# Fitting a nanobody to a bacterial sorting domain

The site on this target, a bacterial secretion system C-terminal sorting domain-containing protein, poses a problem of mixed chemistry. Its strands and adjoining loops set aromatic and aliphatic side chains beside lysines and neutral polar groups, so a binder must fit a surface that is partly oily and partly at home in water.

The target sequence is: MLYLDDMQTDIVVPVNEETNKLPNKFLLSQNYPNPFNPTTTIKYTIQTPLNHPFAKRGNTRGIPISLKVYDVLGREVATLVNKKQKPGAYKVEFNASNLPSGVYLYKLKAGSFVQVKKMILLK

The starting nanobody sequence is: EVQLVESGGGLVQPGGSLRLSCAASGFPFFLYPMSWVRQAPGKGLEWVATISESGGSTDYVDSVKGRFTISRDNAKKSLYLQMNSLRAEDTAVYYCAAGAYGSSLKELLIQYRGQGTLVTVSS

Backbone model:
Amino acid sequence: MLYLDDMQTDIVVPVNEETNKLPNKFLLSQNYPNPFNPTTTIKYTIQTPLNHPFAKRGNTRGIPISLKVYDVLGREVATLVNKKQKPGAYKVEFNASNLPSGVYLYKLKAGSFVQVKKMILLK
Amino acid sequence: EVQLVESGGGLVQPGGSLRLSCAASGFPFFLYPMSWVRQAPGKGLEWVATISESGGSTDYVDSVKGRFTISRDNAKKSLYLQMNSLRAEDTAVYYCAAGAYGSSLKELLIQYRGQGTLVTVSS
């Protein structure tokens, strides 16, 4: 399975090494199925980092989350999520019936934090 | 294939300047916030600077503020770091990275990184 060979995520621990805890992160998963026709599922996790001030003030409001789809020219072709979300695991179905076959990118943005992954529509 | 290729490193005297470049290919560069990270001899990775997708927002580690300037050219798919008033403690391998540092989260998510370019500041 080679769906991850074009994109790899590494986590860089902050320069302050006084903590022995693993950093928390937002995690964007590879879509499944991939390639897909014409529907696929995208999963992601919203986790609160241990030192994030918003998490210490309570979770009733959530943080701003967007999940958008782009073509290879960078044109936005869909918005799948654009709302505040609390920490948790989420999944979203993407239906690309109205899009041509090709490579698409999906971008999770959580505040300033960004992850992008590639998916392949094969009709 | 995704590639990030750094250049412009070298040996420079304290107080000198260098300009680092990073040529990106194989991904839609303009969708990604970009960062410079560095690794001094015997140390872990340290975040240096981040620039937003459009170039409209920048952030820097305190030790380089006022001395370093991050910039990008989306048409040329290039990232730059202008380093002025260099000091011995700036000696490191400098990496170009696709990803952003969340300053309130104090975490860096790197999706791609280059092989690095060595900067040595020595009299």

All structures and binding effects here are computed rather than measured, and they may be mistaken. Each variant is made from and compared with the current lead, which at first is the starting nanobody. Mutations always refer to the binder, whose binding loops are CDR1, CDR2 and CDR3.

## The binding loops and the target's strands

Q: What does Leu31Val do in CDR1?

A: Predicted binding is weaker, so the mutation is dropped. Binder Leu31 rests against target Tyr70 and Leu105, and its backbone hydrogen-bonds to target Lys107. With valine, the model finds no reliable arrangement of the complex. The shorter, beta-branched side chain may fail to reach this hydrophobic patch.

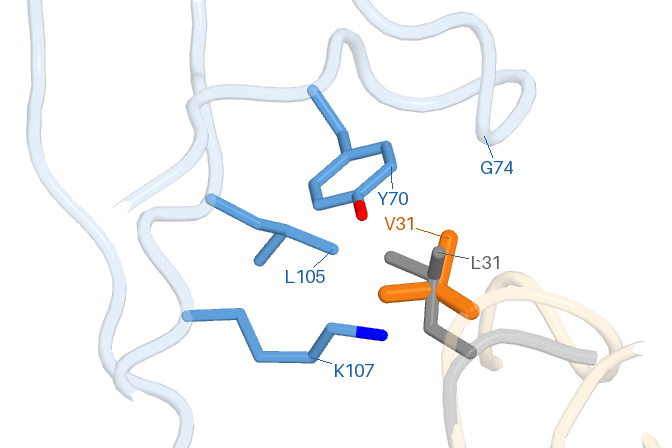
Leu31Val is shown with the old side chain gray, the new one orange, and target Tyr70, Gly74, Leu105 and Lys107 blue. The close-ups each come from a single predicted structure, whose polar contacts are dashed; the description keeps to bonds found in a majority of the models.

Q: How does Leu31Phe/Tyr32Phe/Ser104Gln/Tyr112Ser fare?

A: It is set aside, with far weaker predicted binding. In the current lead, Tyr32 lies against target Val116, while Ser104 and Tyr112 only graze the target. The variant cannot be placed with confidence. Extra bulk at position 31 could disturb CDR1, but no single mutation can be blamed.

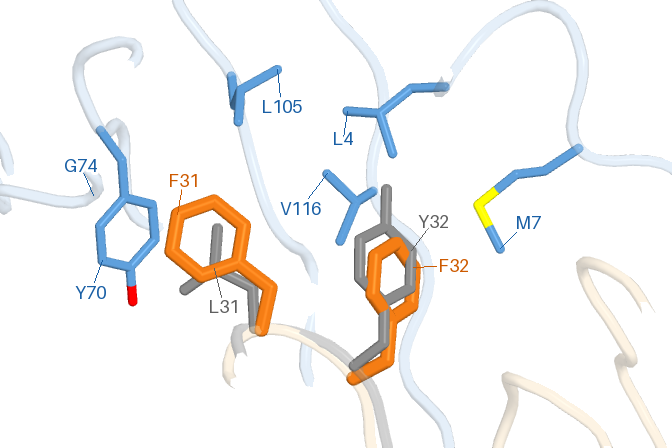
Leu31Phe/Tyr32Phe is shown with target Tyr70, Leu105 and Val116.

Q: What follows from Glu53Leu/Glu107Asn/Leu108Met/Ile110Ser?

A: Predicted binding is far weaker, and the current lead stays. Binder Glu53, in CDR2, forms salt bridges with target Lys107 and Lys109, which leucine cannot do. In CDR3, Glu107 meets target Pro49, while Ile110 and, faintly, Leu108 meet target Val12. The new arrangement is uncertain, but lost charge pairing and lost packing could both contribute.

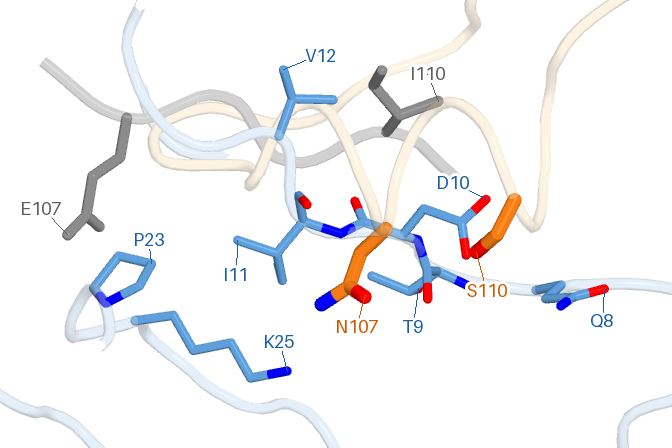
Glu107Asn/Ile110Ser is laid onto the earlier pose, with target Asp10, Ile11 and Val12.

Q: What is the effect of Leu31Lys/Gly102Arg/Leu105Val/Tyr112Ile?

A: Far weaker predicted binding rules it out. Before mutation, binder Gly102 and Tyr112 only brush the target, and binder Leu105 has no lasting contact. No dependable pose emerges afterward. One plausible cost is placing lysine's charge where Leu31 covers target Tyr70 and Leu105.

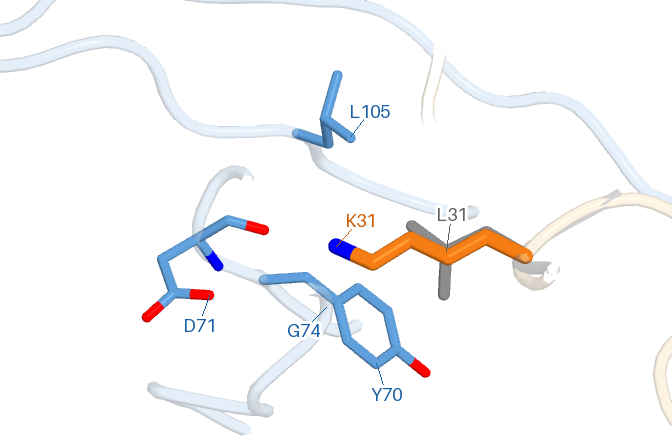
Leu31Lys is laid onto the earlier pose, with target Tyr70, Asp71, Gly74 and Leu105.

Q: How does Tyr32Arg/Tyr101Ile/Leu105Ile/Leu108Val compare?

A: Binding is predicted to be much weaker, so none of these is kept. The three CDR3 residues originally touch the target lightly at most, whereas binder Tyr32 sits against target Val116. Arginine may suit that nonpolar neighbor poorly, although the variant's placement is too uncertain to confirm this.

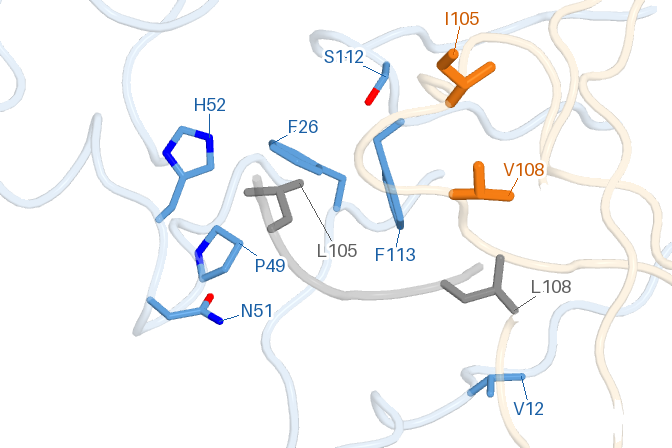
Leu105Ile/Leu108Val is laid onto the earlier pose, with target Val12, Phe26 and Phe113.

Q: What happens with Phe30Tyr/Tyr32Ala/Glu107Gly/Tyr112Leu?

A: The current lead stands, as predicted binding is far weaker. The original residues meet target Gly74, Val116, Pro49 and, marginally, Met7, respectively, and the variant has no trustworthy pose. Alanine removes the ring that covers target Val116, one possible cause among several.

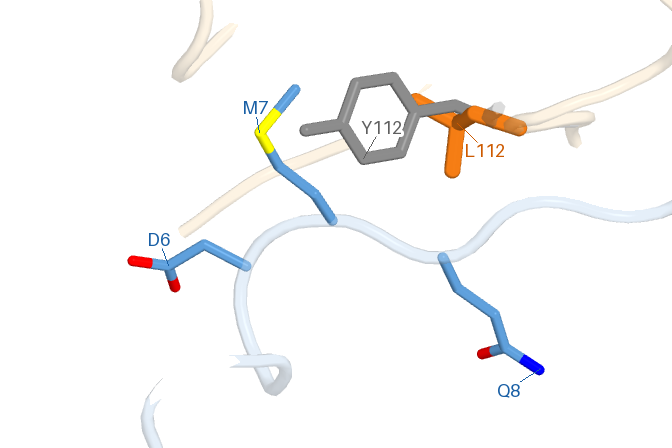
Tyr112Leu is laid onto the earlier pose, with target Asp6, Met7 and Gln8.

## CDR3 and its surroundings

Q: What does Phe30Leu/Leu105Met/Glu107Thr/Leu109Phe do?

A: Predicted binding is stronger, and this variant becomes the current lead. The binder shifts, and its Phe109 lies against target Phe26 and Phe113, where leucine reaches only Phe113. Binder Met105 also meets target Phe26, while positions 30 and 107 lose their contacts with target Gly74 and Pro49. Fuller coverage of the aromatic patch may explain the gain, though this variant alone cannot apportion credit.

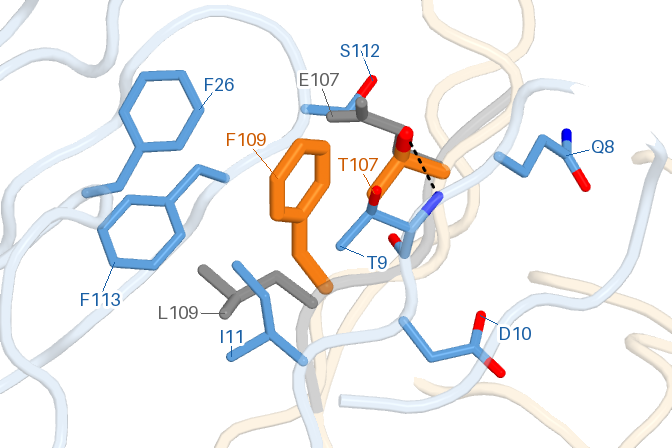
Glu107Thr/Leu109Phe is shown with target Phe26, Ser112 and Phe113, the old binder laid onto the new pose.

Q: How does Tyr112Ile fare on its own?

A: It gives weaker predicted binding, so tyrosine stays. Binder Tyr112 has no persistent target contact in the current lead, and isoleucine just grazes target Met7 in a shifted pose. These contacts do not explain the loss.

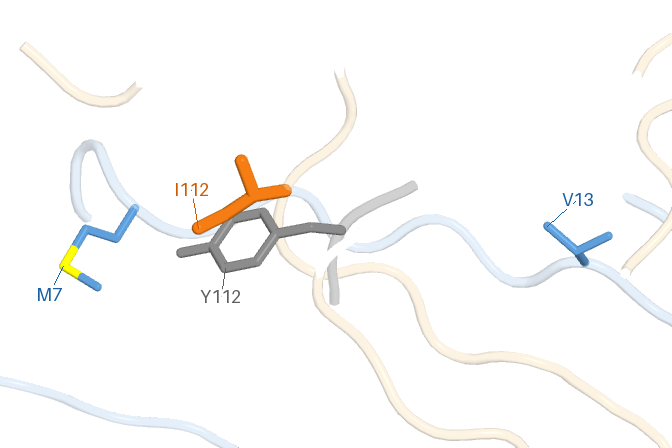
Tyr112Ile is shown with target Met7 and Val13.

## The strand surface around target Val114 and Val116

Q: What comes of Pro28Leu/Leu31Phe/Tyr32Gly/Thr107Ser?

A: Predicted binding is far weaker, and the variant is discarded. Binder Pro28, Leu31 and Tyr32 together cover target Tyr70, Leu105 and Val116, while Thr107 has no steady partner. The model cannot settle on a pose for the variant. Replacing a rigid proline and introducing glycine may loosen CDR1 as well as alter its packing.

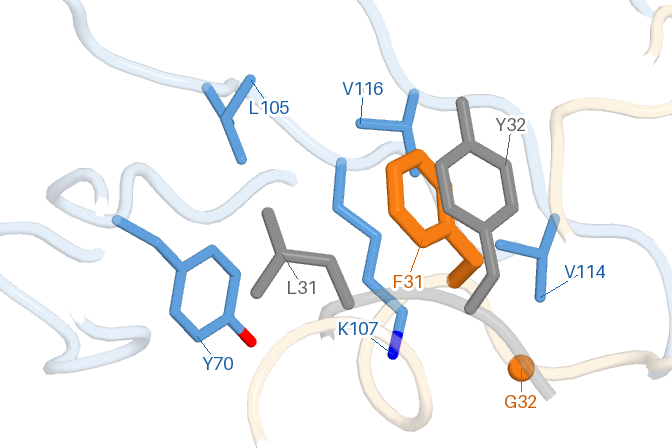
Leu31Phe/Tyr32Gly is shown with target Tyr70, Leu105, Val114 and Val116.

Q: What is the result of Pro33Ile/Leu108Arg/Phe109Tyr/Gln111Glu?

A: This variant is passed over for much weaker predicted binding. In the current lead, Pro33 meets target Val114, Phe109 covers the aromatic patch, and Leu108 makes only glancing contacts. Binder Gln111 lies along target Gln115 and hydrogen-bonds to the backbone of target Val116. The new pose is unreliable, but added charge and polarity may be costly beside such nonpolar groups.

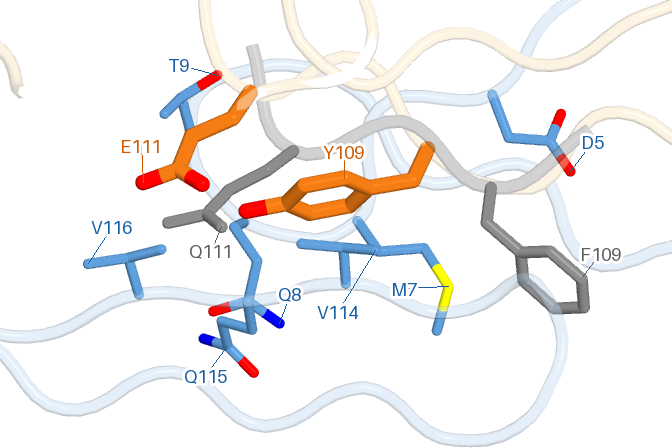
Phe109Tyr/Gln111Glu is shown with target Met7, Val114, Gln115 and Val116.

## Around target Ser112 and Phe113

Q: What does Gly102Asp/Ile110Tyr do in CDR3?

A: Stronger predicted binding makes this the current lead. Where glycine only brushes target Ser112, Asp102 rests against it and forms a hydrogen bond, a natural pairing for a carboxylate and a serine. The pose shifts, and position 110 trades a backbone hydrogen bond with target Ile11 for light contact with target Val12 and Pro14. The aspartate's bond may help, but neither mutation is tested alone.

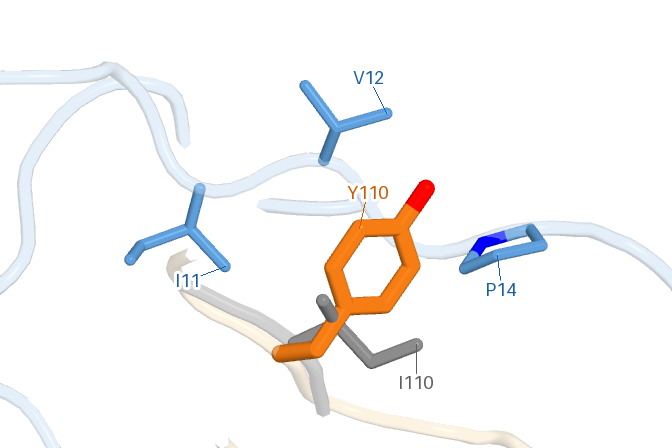
Ile110Tyr is shown with target Ile11, Val12 and Pro14.

Q: What is the effect of Phe109Leu?

A: Predicted binding is weaker, so Phe109 is retained. Its ring spans target Ser112 and Phe113, whereas leucine keeps only Phe113. As the binder moves, its Leu30 gains contact with target Gly74, but its Gln111 loses the hydrogen bond to target Val116. This single mutation suggests that a broad aromatic face fits here better than a smaller aliphatic group.

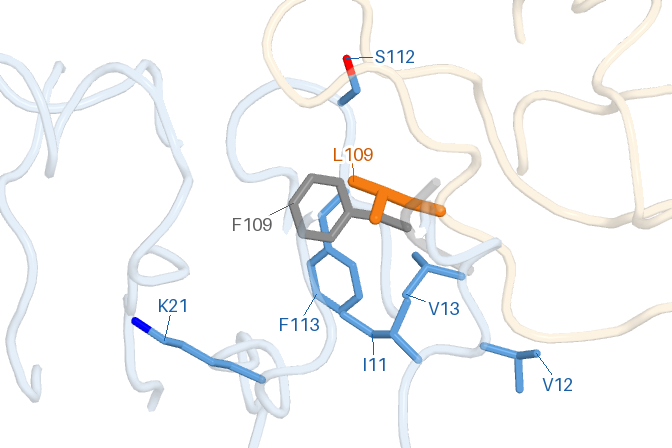
Phe109Leu is shown with target Ile11, Ser112 and Phe113.

Q: How does Glu53Val/Phe109Asn compare?

A: Binding is predicted to be far weaker, and neither mutation is kept. Valine cannot replace the salt bridges from binder Glu53 to target Lys107 and Lys109, and small, polar asparagine offers little surface to target Phe113. With no credible pose for the variant, either loss or both could be responsible.

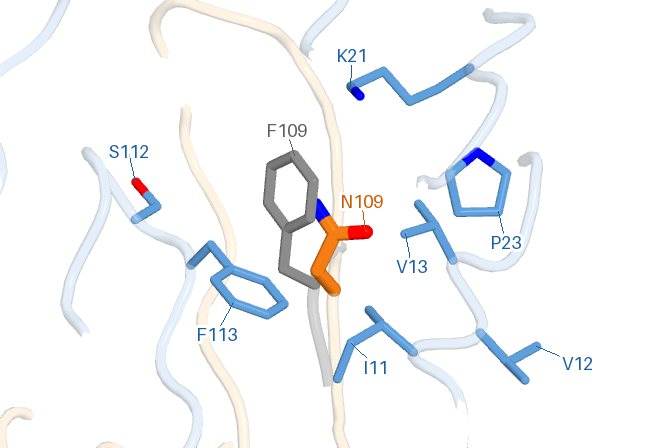
Phe109Asn is laid onto the earlier pose, with target Ile11, Ser112 and Phe113.

## CDR3 near target Met7 and Gln115

Q: What happens with Gln111Val?

A: Predicted binding is stronger, and Val111 joins the current lead. Glutamine's contact with target Gln115 and its hydrogen bond to the Val116 backbone give way to slight contacts with target Met7 and Val114. In the shifted pose, binder Tyr32 hydrogen-bonds to that backbone instead, while binder Glu53 loses its salt bridge to target Lys109. Valine touches so little that its benefit may be indirect, perhaps letting CDR1 settle against the strand.

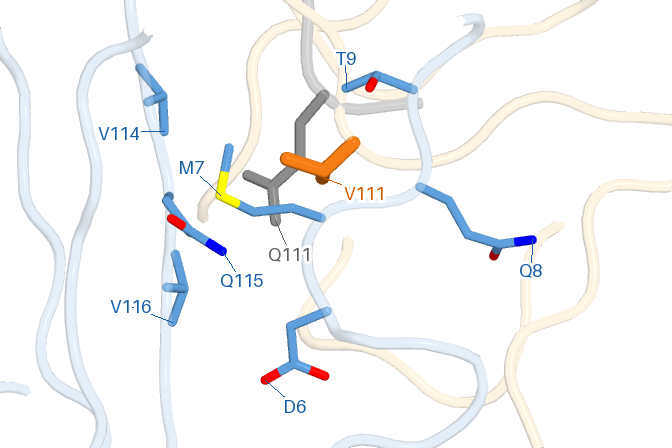
Gln111Val is shown with target Met7, Val114, Gln115 and Val116.

Q: What happens with Val111Thr?

A: Valine stays, because threonine makes predicted binding weaker. Threonine still grazes target Val114 but loses target Met7, and the pose moves to restore the salt bridge between binder Glu53 and target Lys109. The two side chains are similar in shape, so a methyl group appears to suit this spot better than a hydroxyl. The regained salt bridge does not make up the difference.

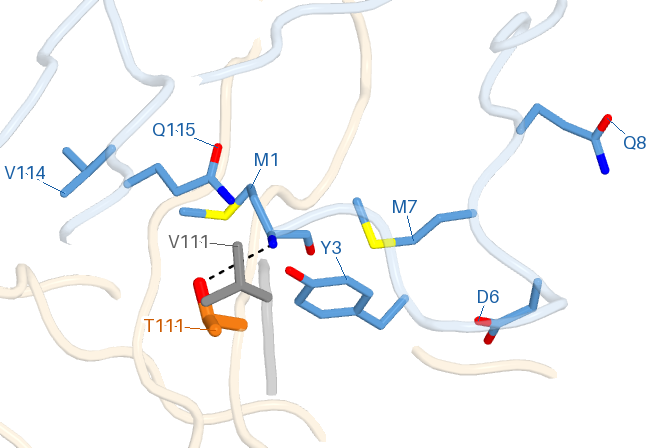
Val111Thr is shown with target Met7, Val114 and Gln115.

## CDR1 beside target Tyr70

Q: How does Gly26Met/Pro28Val/Leu31Tyr/Phe109His fare?

A: Predicted binding is far weaker, leaving the current lead in place. The pose shifts, yet binder position 26 still lacks a steady contact, and Val28 keeps proline's contacts with target Leu105 and Val116. Binder Tyr31 retains leucine's contacts, adding target Gly74 and a hydrogen bond to the backbone of target Asp71. Binder Phe27 also reaches target Leu105.

In CDR3, however, His109 only skims the surface and misses target Phe113, whereas Phe109 sits against target Phe26, Ser112 and Phe113. That loss may outweigh the added CDR1 contacts, though the mutations' effects cannot be separated.

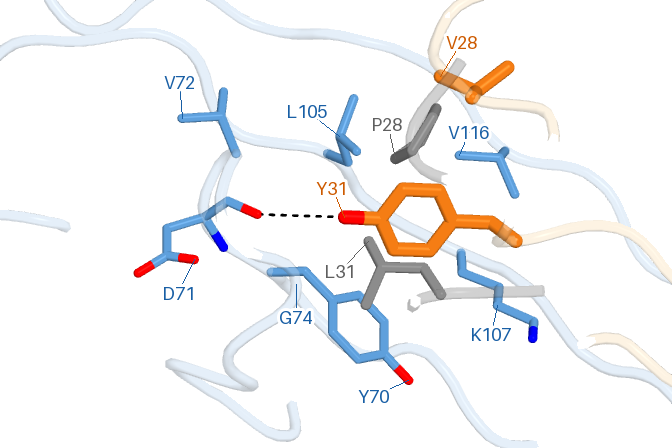
Pro28Val/Leu31Tyr is shown with target Tyr70, Asp71, Gly74, Leu105 and Val116.

## The whole interface

The best design overall carries Phe30Leu/Gly102Asp/Leu105Met/Glu107Thr/Leu109Phe/Ile110Tyr/Gln111Val, and its predicted binding is far stronger than that of the starting nanobody.

Its sequence is: EVQLVESGGGLVQPGGSLRLSCAASGFPFLLYPMSWVRQAPGKGLEWVATISESGGSTDYVDSVKGRFTISRDNAKKSLYLQMNSLRAEDTAVYYCAAGAYDSSMKTLFYVYRGQGTLVTVSS

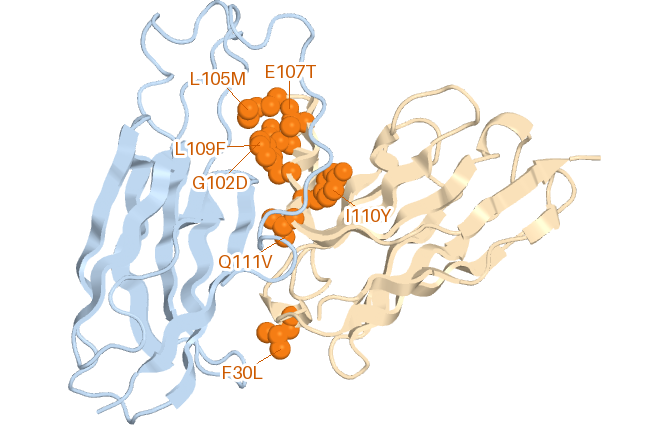
The final complex is shown with the target pale blue, the binder pale orange, and side chains that differ from the start as orange spheres.

The predictions favor a binder that covers two hydrophobic patches and supplies polar partners beside them. In CDR1, Pro28, Leu31, Tyr32 and Pro33 cover target Tyr70, Leu105, Val114 and Val116, with backbone hydrogen bonding along the strands. In CDR3, position 109 favors phenylalanine against target Phe26, Ser112 and Phe113. Acidic side chains at binder positions 53 and 102 pair with target Lys107 and Ser112, although neither is tested alone. Binder position 111 does better with small, nonpolar valine than with glutamine or threonine, and position 112 prefers tyrosine to isoleucine for reasons that remain unclear.

The predictions argue against shortening binder Leu31 or giving up the ring of Phe109. Less directly, the combined variants caution against putting charged or polar groups on either hydrophobic patch, stripping the ring from binder Tyr32, or making binder position 53 nonpolar. An added hydrogen bond or salt bridge does not by itself ensure stronger predicted binding.